Student: The target is an OmpA-like domain-containing protein from Flavobacterium, with this sequence: MKNINFYQNTFAITPESNEALNDLLFVMQNNPTLKIEIQGHICCVSSDRRKLSLERAKQVRRFLAAKGIELTRVSVTGFGINHPIYPIPEANEEQAAANRRVEIEILSK

The starting design is a 73-residue minibinder: GDLVRRVRLEAEVFEERADGRRVLVARVRETFEYKAPRLEGAAYERAAREAFFEAFNRLSASVPDGYDFKLIN

How does it sit on the target?

Tutor: The structures and the changes in binding all come from computation, not measurement. Along the binder's helix, Phe52 rests on target Phe63, Phe53 lies against target Ile13, Pro15, Asn18 and Leu21, and Phe56 meets target Gln59, Arg62 and Phe63. Binder Asn57 hydrogen-bonds to the backbone of Ile13, in a target loop, and binder Ser60 to target Gln59. From the binder's third strand, Asp68 forms a salt bridge with target Arg62, Phe69 leans on that same arginine, and Leu71 covers target Ala66.

Student: The first round makes the binder replacements Phe53Leu and Asn57Leu. Would weaker binding be expected?

Tutor: Yes, much weaker binding is predicted. The variant has no reliable placement on the target. Leucine offers less surface than the Phe53 ring and cannot make Asn57's side-chain hydrogen bond to target Ile13, but this round cannot separate the two effects.

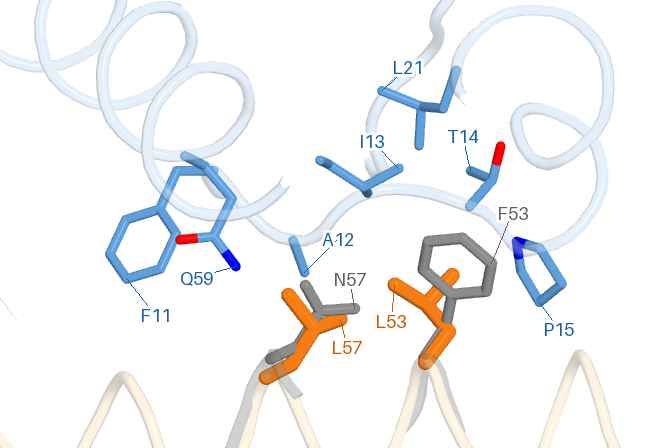
Phe53Leu and Asn57Leu are laid onto the earlier pose near target Ile13, Pro15 and Leu21, with old side chains gray, new ones orange and target residues blue. Each close-up shows one of several predicted models, with close polar atoms joined by dashes; the text goes by what most predictions agree on, which may be fewer bonds.

Student: Would you keep or drop Arg22Lys with Arg49Trp?

Tutor: Drop it; predicted binding suffers. Binder Arg22, on the second strand, has no lasting target contact, while Arg49, on the helix, only grazes target Asn18. A bulky tryptophan may fit poorly there, but the variant's placement is too uncertain to tell.

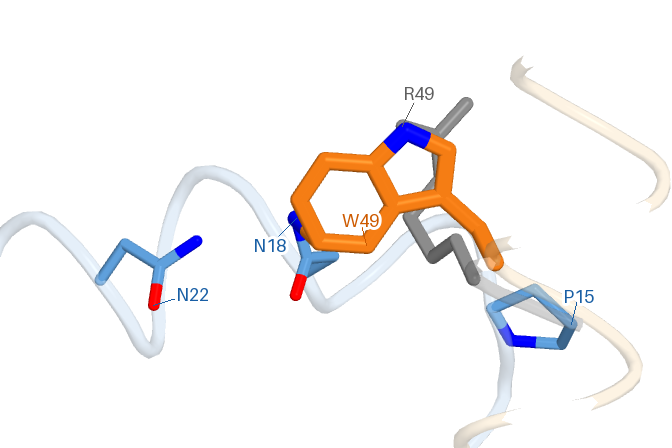
Arg49Trp is shown near target Pro15, Asn18 and Asn22.

Student: Is Glu50Tyr beneficial, detrimental or neutral?

Tutor: Detrimental, by prediction. Glu50, on the binder's helix, has no steady partner on the target, whereas tyrosine lies against target Asn18. That contact doesn't explain the decline, and touching more of the target is no guarantee of improvement.

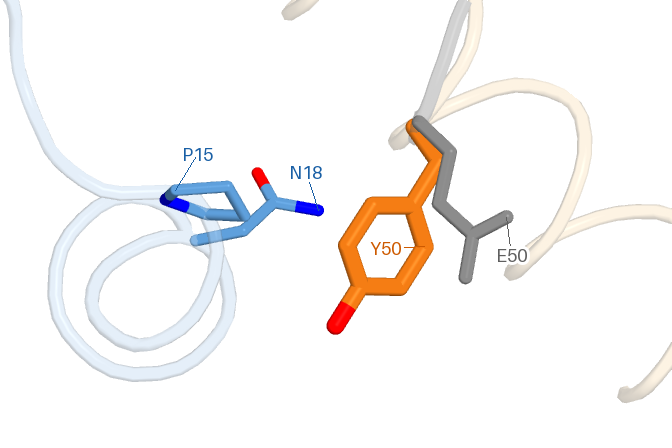
Glu50Tyr is shown near target Pro15 and Asn18, with the old binder laid onto the new pose.

Student: Would one expect Arg22His with Phe69Pro to bind better or worse than the starting design?

Tutor: Far worse binding is expected. Binder Phe69 had rested on target Arg62, and now no dependable pose emerges. Proline removes the aromatic ring and often disrupts strands, a plausible cause, though Arg22His may contribute.

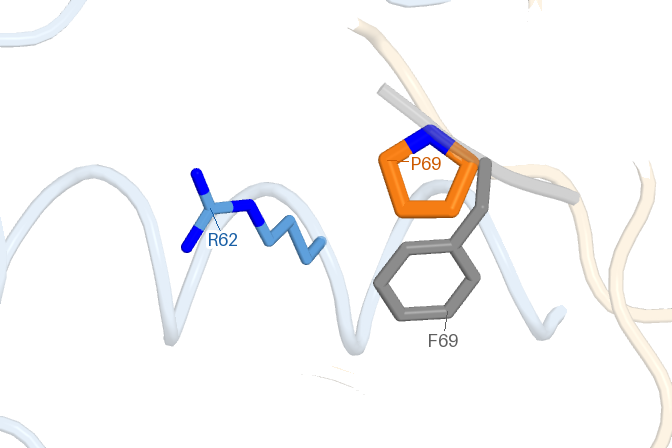
Phe69Pro is laid onto the earlier pose beside target Arg62.

Student: Would you keep Phe52Tyr on its own?

Tutor: Drop it here; modelled binding suffers greatly. Binder Phe52 had sat against target Phe63, and the variant cannot be placed with confidence. Tyrosine adds only a hydroxyl, and the contacts don't explain so large a loss.

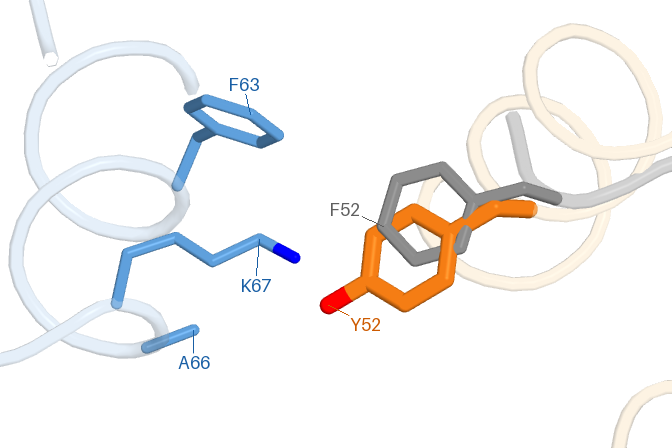
Phe52Tyr is shown beside target Phe63, Ala66 and Lys67.

Student: Which label fits Phe56Tyr with Phe69Gln?

Tutor: Strongly detrimental in the prediction. Binder Phe56 had nestled among target Gln59, Arg62 and Phe63, with binder Phe69 also against Arg62. Both replacements add polarity at packing positions, and either might account for the lack of a settled pose.

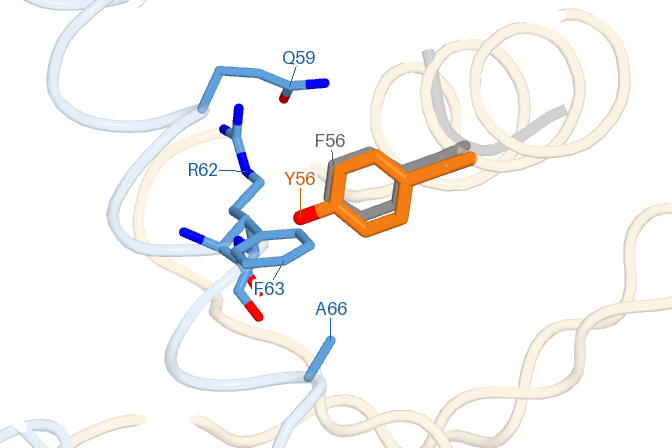
Phe56Tyr is shown among target Gln59, Arg62, Phe63 and Ala66.

Student: Taking Arg49Lys with Phe52Leu, would weaker binding be expected?

Tutor: Yes, far weaker binding is predicted, with no clear bound arrangement. Lysine preserves the binder's positive charge near target Asn18, while leucine removes the ring that met target Phe63. Lost aromatic packing is a reasonable guess, although neither replacement is isolated.

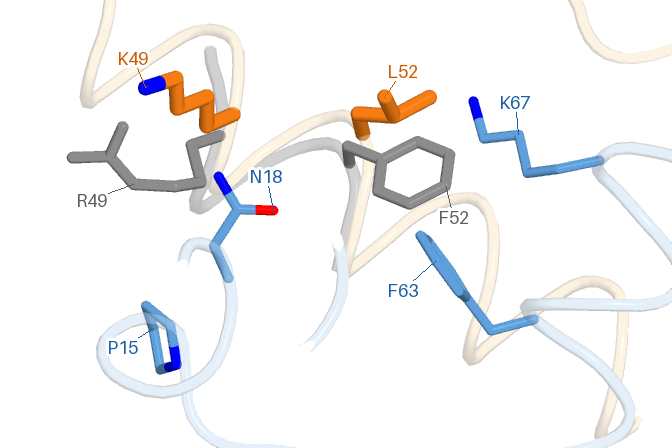
Arg49Lys and Phe52Leu are shown near target Pro15, Asn18, Phe63 and Lys67.

Student: Would you keep or drop Arg6Glu with Phe69His?

Tutor: Keep it; predicted binding improves, making this the best design so far. Position 6, on the binder's first strand, has no steady target contact before or after. His69 lies against target Arg62 as phenylalanine did. A smaller, polar ring may suit that arginine, or the binder's more negative charge may help; the credit belongs to the pair.

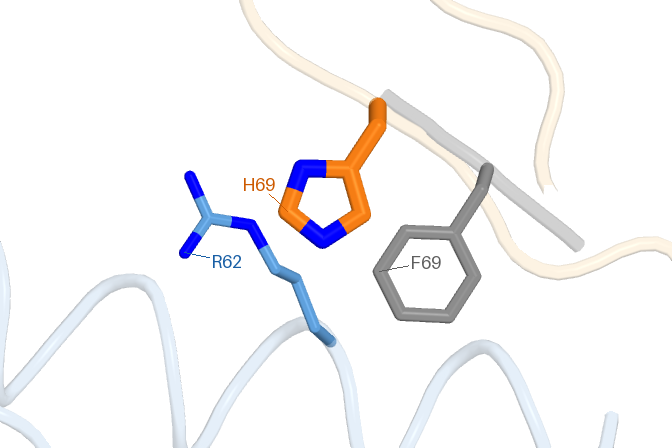
Phe69His is shown beside target Arg62.

Student: On that new background, how would you label Phe53Lys with Phe56Tyr?

Tutor: Strongly detrimental, as modelled, with no trustworthy pose. Lysine brings a charge to where the binder met the target's nonpolar Ile13, Pro15 and Leu21, and tyrosine brings a hydroxyl near target Phe63. Either could be costly to bury.

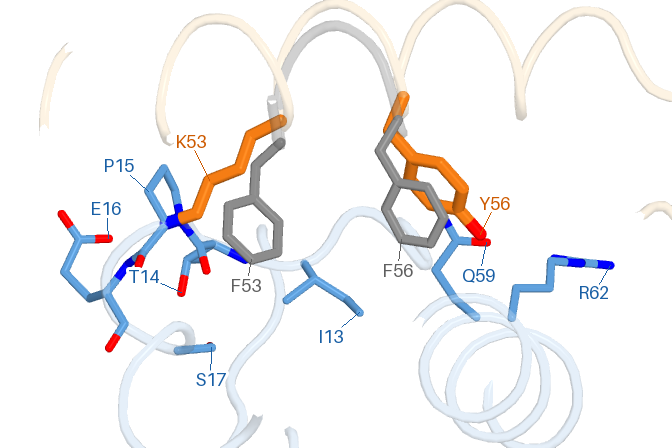
Phe53Lys and Phe56Tyr are laid onto the earlier pose near target Ile13, Pro15, Gln59 and Arg62.

Student: What would one anticipate for Phe56Tyr with His69Tyr?

Tutor: Much weaker predicted binding than for the best design so far. Both original rings touched target Arg62, and the variant has no convincing placement. Phe56Tyr has now fared badly with three different partners, which casts suspicion on it without isolating it.

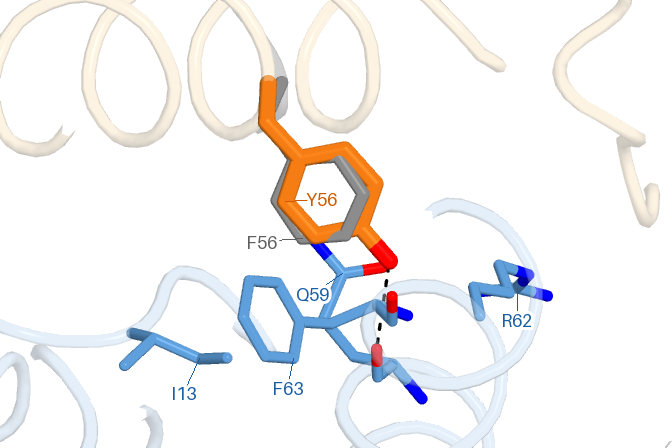
Phe56Tyr is shown among target Ile13, Gln59, Arg62 and Phe63.

Student: Would you keep Phe56His alone?

Tutor: Drop it; computed binding falls sharply. No reliable pose remains, and this time binder position 56 alone is responsible. Histidine is smaller and more polar than phenylalanine, so the surface formed by target Gln59, Arg62 and Phe63 seems to prefer a fully nonpolar ring.

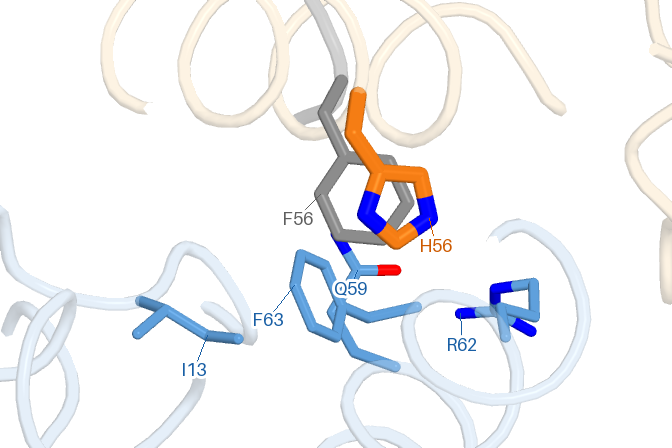
Phe56His is shown among target Ile13, Gln59, Arg62 and Phe63.

Student: Is Ser60Met with His69Trp beneficial, detrimental or neutral?

Tutor: It is predicted to be highly detrimental. Methionine gives up the binder hydroxyl that bonded to target Gln59, and tryptophan puts a much larger ring by target Arg62. A lost bond or crowding could matter, but the pose is too uncertain to say.

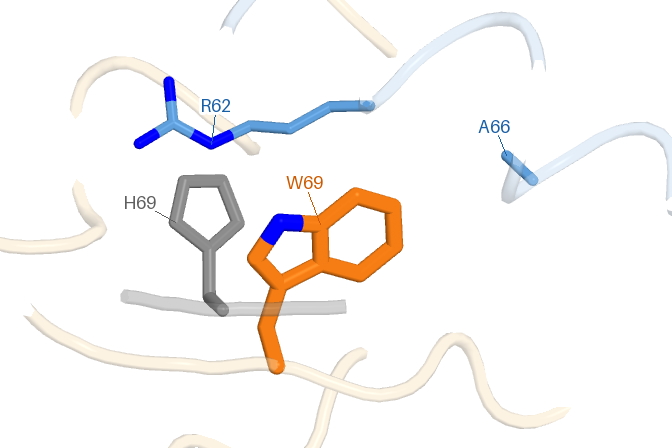
His69Trp is shown near target Arg62 and Ala66.

Student: Would one expect Arg49Met with Asp68Gln to bind less well?

Tutor: Yes, much weaker binding is expected. Binder Met49 settles against target Pro15 and Asn18, but Gln68 loses the salt bridge to target Arg62 and merely brushes the target's Leu71. The binder's own Leu71 leaves target Ala66. Binder Asp65 gains salt bridges to target Lys58 and Arg62, yet also nears the like-charged target Glu55. The new contacts apparently fail to make up for the disturbance.

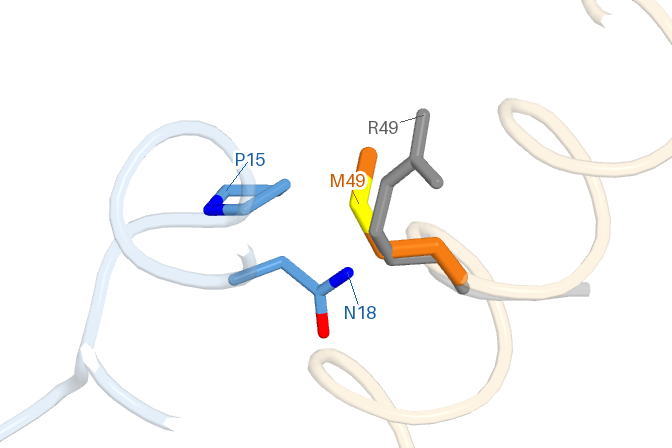
Arg49Met is shown beside target Pro15 and Asn18.

Student: Would you keep or drop Val4Thr with Phe52Tyr?

Tutor: Keep it; modelled binding improves, and both join the best design so far. Position 4, on the binder's first strand, makes no lasting target contact either way. Tyr52 retains the packing against target Phe63, and binder His69 gains a hydrogen bond to target Arg62. Since Phe52Tyr alone fared badly in the starting design, its effect seems to depend on Val4Thr or the replacements already carried forward.

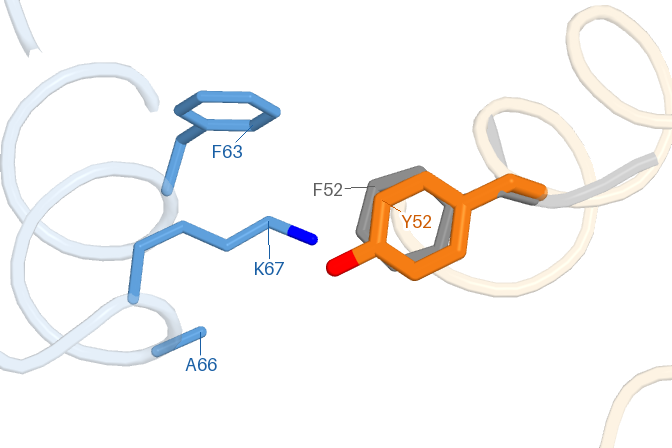
Phe52Tyr is shown near target Phe63, Ala66 and Lys67.

Student: Which label fits Phe53Leu by itself?

Tutor: Strongly beneficial in the prediction, so it is carried forward. Phenylalanine touched target Ile13, Pro15, Asn18, Leu21 and Phe63; leucine keeps only Ile13 and Asn18. Binder Arg49 trades packing against target Asn18 for a backbone hydrogen bond to it and reaches target Asn22, while binder Tyr52 gains target Lys67. Binder Glu50 loses contact with target Pro15, and binder Asn57 loses a hydrogen bond to target Gln59.

The smaller side chain may let the helix seat better. This also points to Asn57Leu as the trouble in the first round, although the background differs.

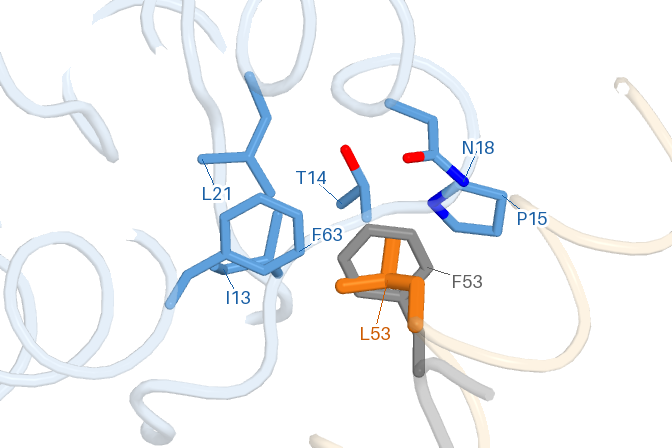
Phe53Leu is shown among target Ile13, Pro15, Asn18, Leu21 and Phe63.

Student: Would Leu53Asn be expected to bind less well than the best design so far?

Tutor: Yes, far weaker binding is predicted. The binder adopts a different pose, with Asn53 leaving target Ile13 and Asn18 to lie against target Phe26 and Val27 and hydrogen-bond to target Asn31. Asparagine is close to leucine in size, so the original site probably depends on nonpolar character.

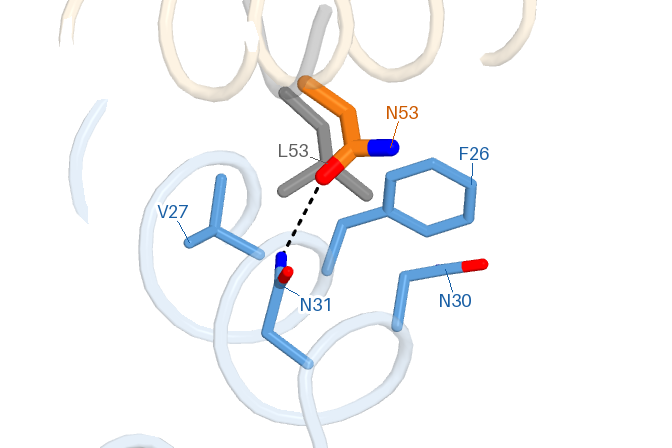
Leu53Asn is shown near target Phe26, Val27 and Asn31, with the old binder laid onto the new pose.

Student: Would you keep or drop His69Tyr alone?

Tutor: Drop it; predicted binding suffers. Binder His69 lay against target Arg62 and hydrogen-bonded to it, including through the backbone. Tyrosine keeps the packing but exchanges that bonding for a hydrogen bond to target Gln59, apparently a poor trade.

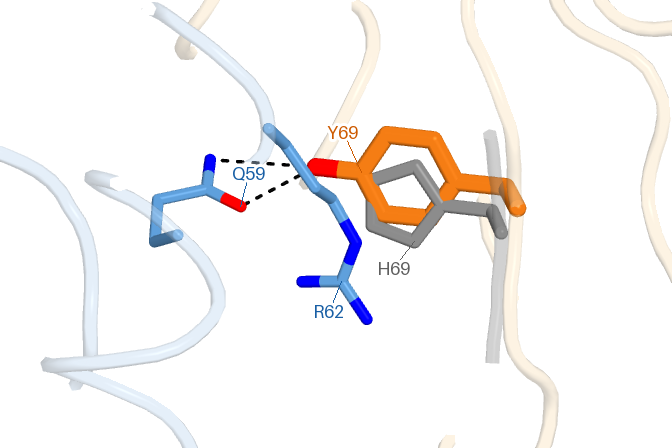
His69Tyr is shown beside target Gln59 and Arg62.

Student: Which design comes out best overall?

Tutor: The one carrying Val4Thr, Arg6Glu, Phe52Tyr, Phe53Leu and Phe69His. It is predicted to bind far better than the starting design, with a confidently modelled interface. Its sequence is: GDLTREVRLEAEVFEERADGRRVLVARVRETFEYKAPRLEGAAYERAAREAYLEAFNRLSASVPDGYDHKLIN

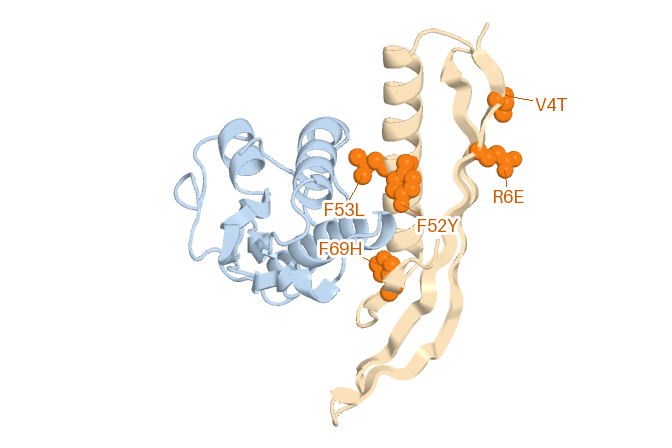
The final complex has the target in pale blue and the binder in pale orange, with side chains that differ from the start as orange spheres.

Student: So what does this target want from a binder?

Tutor: The predictions favor a binder helix with Phe56 against target Gln59, Arg62 and Phe63, a compact nonpolar Leu53 against target Ile13 and Asn18, and an aromatic ring at 52 by target Phe63 and Lys67, where tyrosine suits only some backgrounds. Around these, they favor keeping binder Arg49, Asn57 and Ser60, which hydrogen-bond to target Asn18, Ile13 and Gln59 respectively. On the binder's third strand, they favor surrounding target Arg62 with the negative charge of Asp68, the small hydrogen-bonding ring of His69 and the nonpolar Leu71.

They disfavor asparagine at binder position 53, histidine at 56, and tyrosine at 50 or 69. With less certainty, because the replacements came in pairs, they also argue against lysine at 53, tyrosine at 56, proline at 69, and giving up Asn57, Ser60 or Asp68.